# Side-chain chemistry at a minibinder interface with a lactoylglutathione lyase family protein

A surface that mixes exposed nonpolar side chains with acidic ones poses a chemical problem: a binder must cover the former without stranding the latter away from water or a polar partner. The lactoylglutathione lyase family protein from Methanomicrobiales presented such a site, spread over helices, strands and loops, to a helical minibinder of 94 residues. Structures and effects on binding alike were computed by a predictive model, not measured.

Target sequence: MIPDCRLTAFVLFVSNIERSKRFYQNLLGLEIEMDLGVNVGFRNGLALWQKDFALNVIHGKQTPPVKGNDIEIYFETGSIEDAWETVCSQGVEVVHELREQPWGQRVFRVYDPDRFIVEFGEPMPAVILRMHREGMTEEEIAKKTTMPAEIMHQILVA

Starting binder: GRRRRLKKYKELALEFLRRFRERFPDSPYFSFKIEELEGMEVGDADEFERRFLRFLYNLYLKLYRALDRLQGDPEAAEEMMEIRRDFAEKMRRA

Folding the sequences together gives this model.
Amino acid sequence: MIPDCRLTAFVLFVSNIERSKRFYQNLLGLEIEMDLGVNVGFRNGLALWQKDFALNVIHGKQTPPVKGNDIEIYFETGSIEDAWETVCSQGVEVVHELREQPWGQRVFRVYDPDRFIVEFGEPMPAVILRMHREGMTEEEIAKKTTMPAEIMHQILVA
Amino acid sequence: GRRRRLKKYKELALEFLRRFRERFPDSPYFSFKIEELEGMEVGDADEFERRFLRFLYNLYLKLYRALDRLQGDPEAAEEMMEIRRDFAEKMRRA
Repeated sequence: MIPDCRLTAFVLFVSNIERSKRFYQNLLGLEIEMDLGVNVGFRNGLALWQKDFALNVIHGKQTPPVKGNDIEIYFETGSIEDAWETVCSQGVEVVHELREQPWGQRVFRVYDPDRFIVEFGEPMPAVILRMHREGMTEEEIAKKTTMPAEIMHQILVA
Repeated sequence: GRRRRLKKYKELALEFLRRFRERFPDSPYFSFKIEELEGMEVGDADEFERRFLRFLYNLYLKLYRALDRLQGDPEAAEEMMEIRRDFAEKMRRA
């Protein structure tokens, strides 16, 4: 069992992001929190991601399976290594293995039994604490994560 | 002194948020955060500092999720990273 997982987002991969945006705003009254162009997040945690961009990010140059790949749900866990080991030991179908983002966060993605994508990612406070335990200086951590030293100090001294 | 530095931090954070509002004008989040920060008066220095650092912490957590969502647009993602690096440097120098 993967401990300390928190559901953070539901993401629909959509063919026409402006059309989908209008559907959720007009029919359901959902309020946009962030419109980033290729990705739109609503205040309630629902997000829309332009499908061809999402699949390129998730699968890279691999050809995705014909079925599935229409949504992802995103969980944060402070126990990402334990989560990855659990997934591997139970033979869960992996979309991509544990990999590090440019800002230091590690993520991996799997398929559920219906081929919905489930993403697990590190919360950034856990990334900061990990880098510190691994011997990185505060300056090195700040440069890698782009986190201001004032915030990082709050995390490290807590 | 300390009060002057905290006022500078507030000014830098407002500049930071305004750059995001300009870049993502259809994202009401940044306007809400600007209004919230504008309403924080640097009165008691201890109280302001605690409030400001909590505000900035929650803002940064949200911005990391925004970076994740921008991976499909690498130019926009790099622009957000550059804005963040500039802000972190200005805070360090203040």

Each variant was made from, and compared with, the best design so far, called the template. Substituted positions always belong to the binder, and the residues they contact belong to the target.

## The third helix and the loop at position 26

The first variant substituted K to L at position 62, in the binder's third helix, where lysine packed on target E33 and M34 and formed a salt bridge with E33. It scored level with the template and was not kept. Leucine retained only the M34 contact, suggesting that the salt bridge contributed little net benefit.

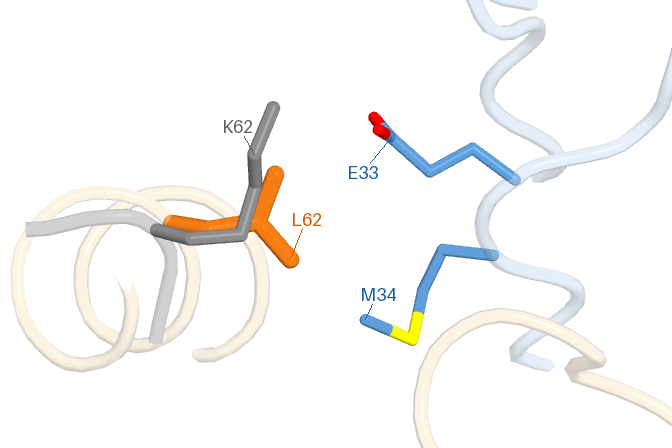
K to L at position 62 beside target E33 and M34, with the old side chain gray, the new one orange and target residues blue, as in all close-ups. In every panel, a dashed line is a polar contact in that particular model; the description keeps to bonds found in a majority of the models.

In the same helix, Y57 lay against target P125, I151 and I155. With Y to L at position 57, predicted affinity rose, and this variant became the template. Leucine kept both isoleucines and gave up the proline. A compact aliphatic side chain probably fitted this nonpolar patch better than a long aromatic one bearing a hydroxyl.

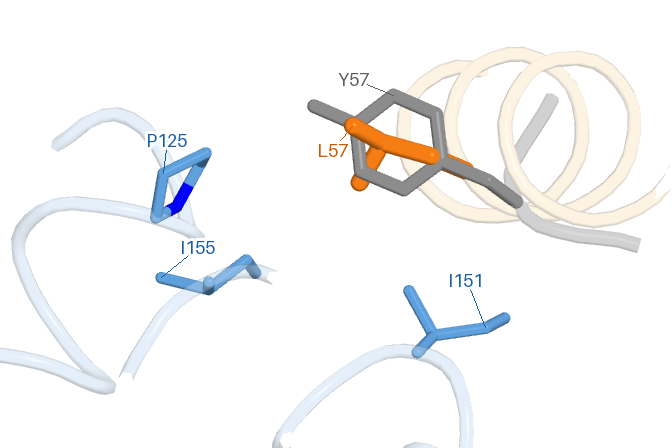
Y to L at position 57, with target P125, I151 and I155.

The next variant paired D to R at loop position 26 with E to Y at position 49 in the third helix. Neither old residue had a steady target contact in the template. The pair scored above it and was carried forward. R26 formed salt bridges with target E18 and D35, despite nearby K21, while Y49 grazed E150. Both substitutions removed an acid from the vicinity of target acids, a plausible benefit, although their shares could not be separated.

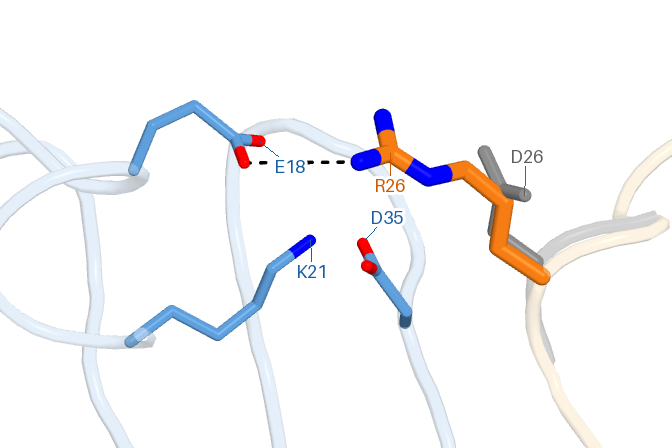
D to R at position 26 with target E18, K21 and D35, the old binder overlaid on the new pose.

## The third and fourth helices

Four substitutions came together: L to R at position 53, R to Y at 65, R to V at 69 and R to F at 84. L53 had packed on target E150 and Q154, R65 had hydrogen-bonded to Y74, R69 had rested on N39 and W49, and R84, in the fourth helix, had hydrogen-bonded to T146 and the T145 backbone. Predicted affinity fell, and the template stood. V69 preserved the old contacts, but R53 lost Q154, Y65 lost Y74, and F84 merely packed on T146. Any of these losses could have contributed.

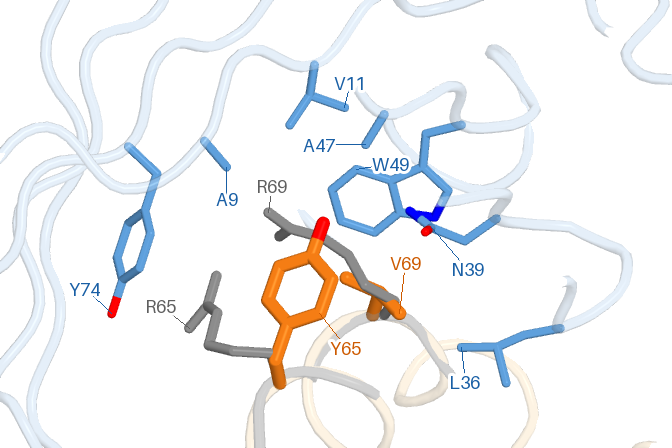
R to V at position 69 and R to Y at 65, with target residues including N39, W49 and Y74.

L to Q at position 61 altered a leucine that packed on target M124. This variant scored below the template. Glutamine left M124 and only brushed P125, probably because an amide, though similar in size to leucine, is costly to bury against nonpolar neighbours.

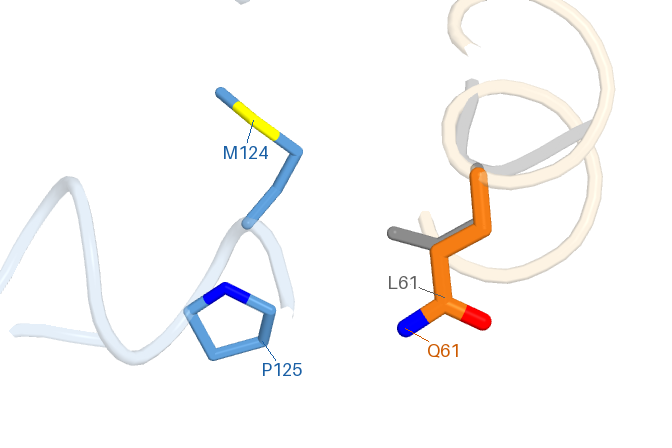
L to Q at position 61, with target M124 and P125.

Binder R85, in the fourth helix, leaned on target T146. Substituting R to K at position 85 left predicted affinity essentially unchanged, and arginine stayed. Lysine made the same contact, so the guanidinium group appeared to have no special role.

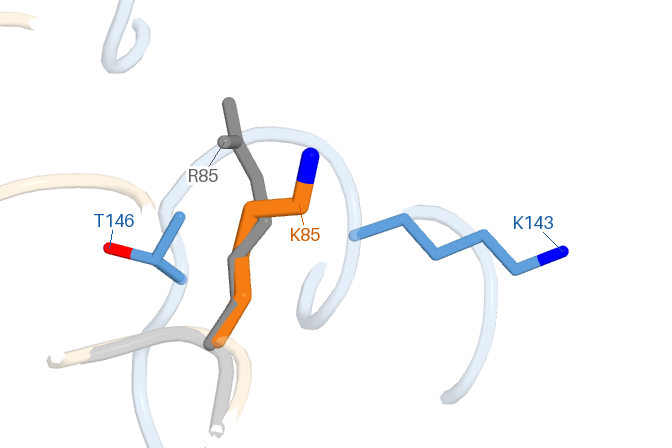
R to K at position 85, with target K143 and T146.

Another variant combined L to V at position 57, K to M at 62, Y to R at 64 and Q to I at 71, all in the third helix. L57 had touched target I151, K62 had engaged E33 and M34, and Q71 had packed on V57 and W103. Y64 had nestled among W103, M124 and M147 while hydrogen-bonding to the T145 backbone. The variant scored far below the template, and no reliable binding pose emerged. Placing a charge in the nonpolar surroundings of Y64 was a plausible cause, but was not tested alone.

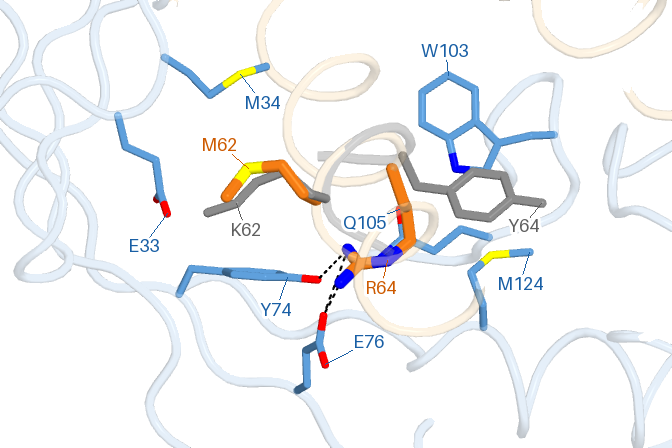
Y to R at position 64 and K to M at 62, with target residues including E33, M34, W103 and M124.

L to Q at position 53 changed only the leucine resting on target E150 and Q154. Predicted affinity fell, although glutamine still packed on Q154 and gained a hydrogen bond to the E150 backbone. That bond apparently did not repay the loss of leucine's nonpolar surface.

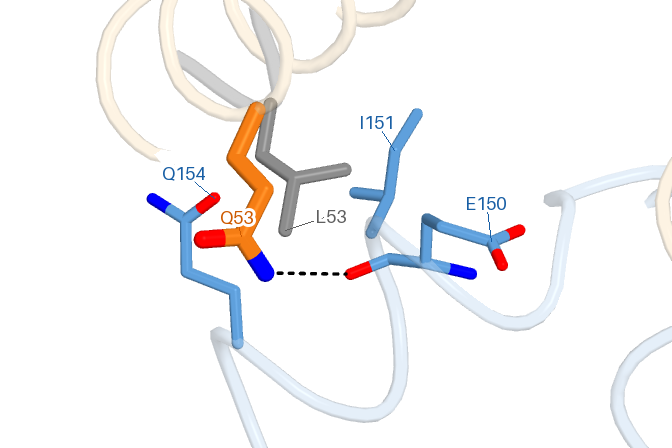
L to Q at position 53, with target E150, I151 and Q154.

## Contacts across the breadth of the site

The following variant carried F to A at position 32, A to I at 66, D to E at 68 and A to M at 88. F32 had grazed target R43, A66 had packed on L36, and A88 on P148. D68 had hydrogen-bonded to Q101 and touched W103, close to the like charge of E119. The score was about that of the template, which was retained. A32 had no steady contact, I66 added M34, and M88 spread over A142, T146, M147 and P148. E68 traded Q101 for a salt bridge with R109 but remained near E119. Gains and losses may have cancelled.

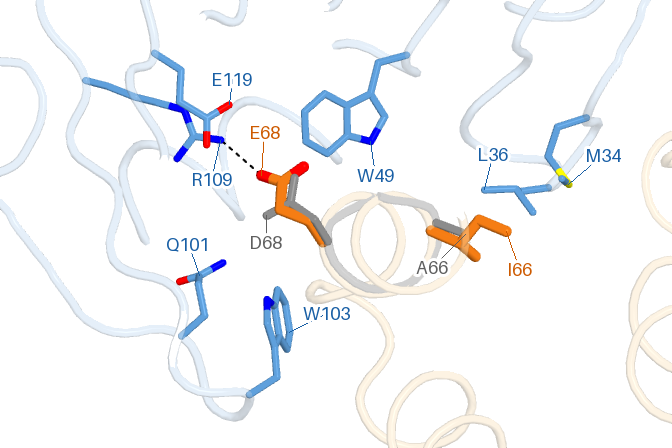
D to E at position 68 and A to I at 66, with target M34, L36, Q101, W103, R109 and E119 among those drawn.

Y to W at position 9, in the first helix, accompanied R to M at 84. Y9 had hydrogen-bonded to target E150, and R84 to T145 and T146. Predicted affinity held steady, and neither substitution was adopted. W9 packed on E150, M84 scarcely reached T146, and binder M81 gained contact with target P102 and W103. The lost hydrogen bonds thus seemed dispensable, or at least replaceable by packing.

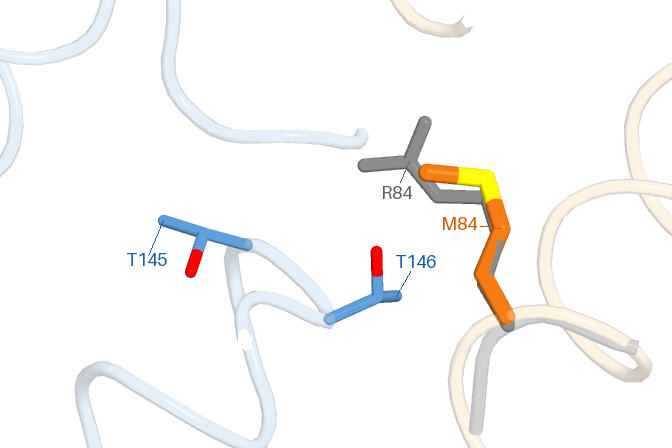
R to M at position 84, with target T145 and T146.

R to L at position 26 was combined with F to W at 30, L to E at 53 and R to K at 65. The old residues had supplied, respectively, salt bridges to target E18 and D35, packing on M34, packing on E150 and Q154, and a hydrogen bond to Y74. A large fall in predicted affinity followed. W30 kept M34, but L26 could form no salt bridges, K65 shifted to T8, and E53 brought a negative charge close to E150. Poorer charge complementarity in both acidic regions was a likely contributor.

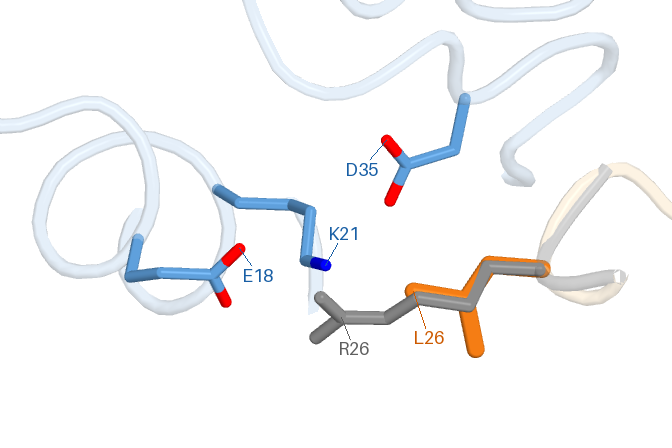
R to L at position 26, with target E18, K21 and D35.

The next set comprised Y to F at position 9, R to D at 69, L to V at 70 and M to V at 91. Y9 and M91 had both contacted target E150, R69 had lain on N39 and W49, and L70 on L36. This variant scored below the template. F9 packed on E150 without a hydrogen bond and V70 kept L36, whereas D69 lost W49 and V91 withdrew from E150. Shorter side chains may have covered the site less well, though none was individually implicated.

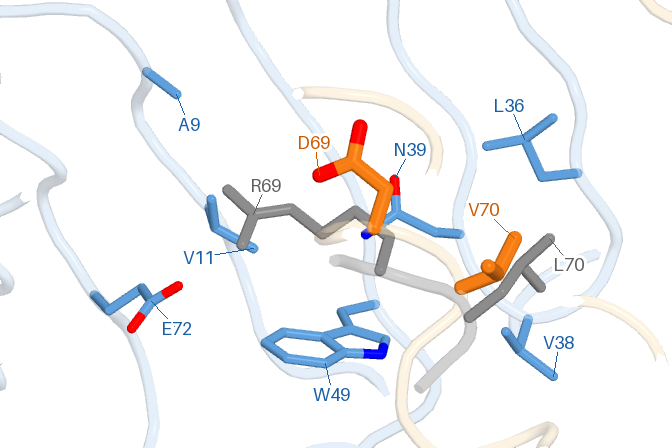
R to D at position 69 and L to V at 70, with target residues including L36, N39 and W49.

## The target's loops and C-terminal helix

F to Y at position 24, L to F at 56, A to S at 66 and D to I at 73 were introduced together. F24 and A66 had packed on target L36, L56 on I151, and D73 on F53. Predicted affinity dropped. Y24 and F56 kept their partners and I73 added V38, while S66 made only glancing contacts. Binder Y9 and L53 both lost target E150, hinting at a shifted pose, but the contacts gave no clear explanation.

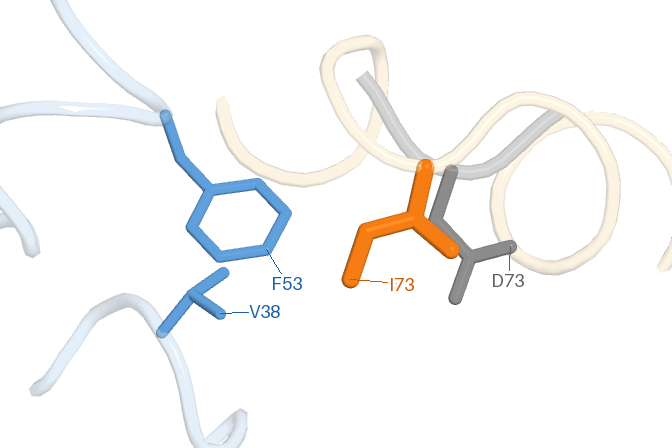
D to I at position 73, with target V38 and F53.

A further variant joined S to A at position 27, R to G at 69, A to F at 77 and M to F at 91. S27 had touched target M34 and hydrogen-bonded to the D35 backbone. R69 had packed on N39 and W49, with a backbone hydrogen bond to the latter. A77 had no steady contact, and M91 lay on E150. The combination scored above the template and replaced it. A27 kept M34, G69 kept the backbone bond, and F91 stayed on E150. From the fourth helix, F77 reached the target loop residues P102 and W103. Aromatic packing on proline and tryptophan offered an attractive explanation, although no variant isolated it.

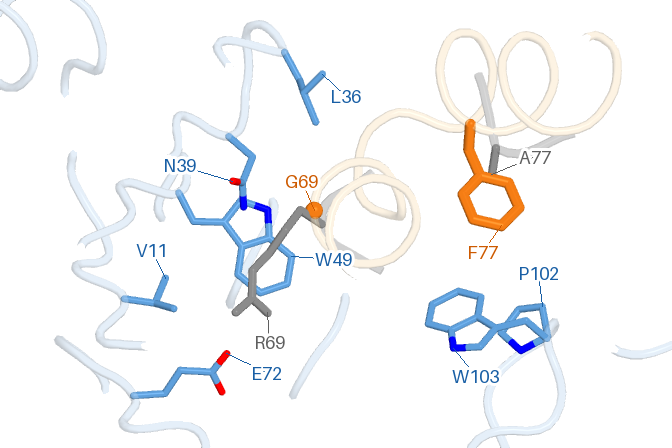
R to G at position 69 and A to F at 77, with target N39, W49, P102 and W103 among those drawn.

In this template, L57 packed on target M147, I151 and I155. Substituting L to Y at position 57 restored the starting residue, and predicted affinity fell. Tyrosine exchanged M147 for P125, while binder L61 lost its own P125 contact and binder L53 its backbone hydrogen bond to Q154. The ring probably crowded its neighbours, consistent with the earlier preference for leucine.

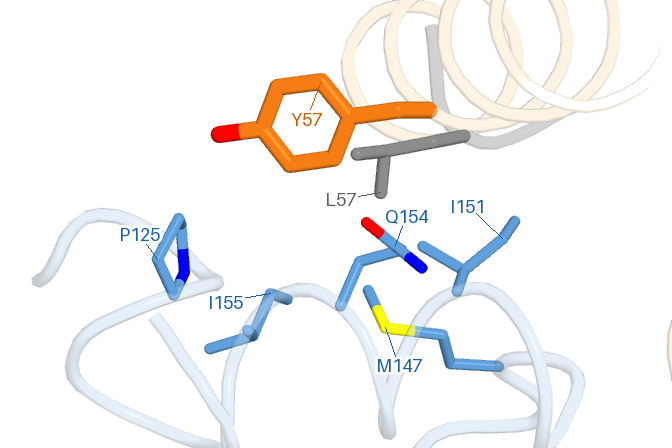
L to Y at position 57, with target P125, M147, I151, Q154 and I155.

L to Y at position 57 was also tested with Y to K at 49, G to A at 69 and R to K at 84. Alongside the nonpolar packing of L57, Y49 had hydrogen-bonded to target E150, G69 to W49, and R84 to T145 and T146. This variant scored far below the template. Y57 again turned toward P125, K49 found no steady partner, A69 packed on N39 without the W49 bond, and K84 kept only T146. Since tyrosine alone had cost less, the other substitutions probably added to the penalty.

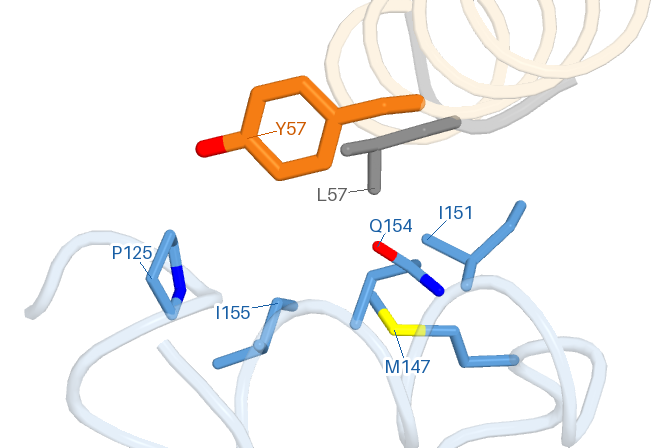
L to Y at position 57 in the combined variant, with target P125, M147, I151, Q154 and I155.

Y to R at position 64 was combined with L to I at 67, L to F at 70 and M to I at 81. Y64 had contacted target W103, M124, T145 and M147, while L67 packed on W103, L70 on L36 and M81 on T146. Predicted affinity fell steeply, and the complex could not be modelled with confidence. Both variants with R64 had now behaved this way, which pointed to the tyrosine's importance without proving it.

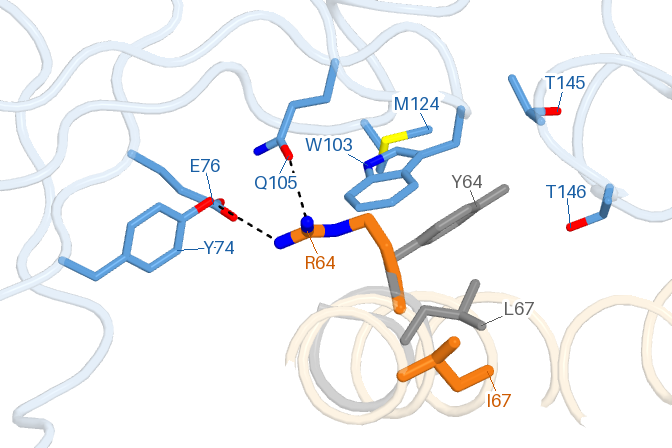
Y to R at position 64 and L to I at 67, with target residues including W103, M124, T145 and T146.

## The resulting interface

The best design scored far above the starting binder, with a confidently predicted interface. It carried R26, A27, Y49, L57, G69, F77 and F91 in place of the original residues.

Final binder: GRRRRLKKYKELALEFLRRFRERFPRAPYFSFKIEELEGMEVGDADEFYRRFLRFLLNLYLKLYRALDGLQGDPEAFEEMMEIRRDFAEKFRRA

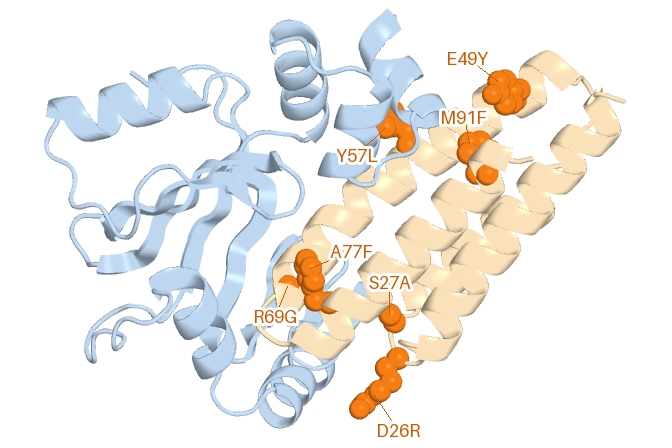
The final complex, with the target pale blue, the binder pale orange and side chains that differ from the start as orange spheres.

Above all, the predictions favored a nonpolar face on the binder's third helix. Single substitutions supported leucine at position 53 against target Q154, at 57 against M147, I151 and I155, and at 61 beside M124 and P125. Combined substitutions suggested, less directly, keeping tyrosine at 64 among target W103, M124 and M147, with phenylalanine at 77 on P102 and W103. They also favored arginine at 26 facing target E18 and D35, and tyrosine at 49 near E150. Binder residues 27 to 30 lay along target I32 to M34 in the final model, while positions 62, 84 and 85 tolerated some change.

The predictions disfavored glutamine at 53 or 61 and tyrosine at 57. With less certainty, they argued against arginine at 64 and against acidic side chains beside the target's own acids at D35 and E150.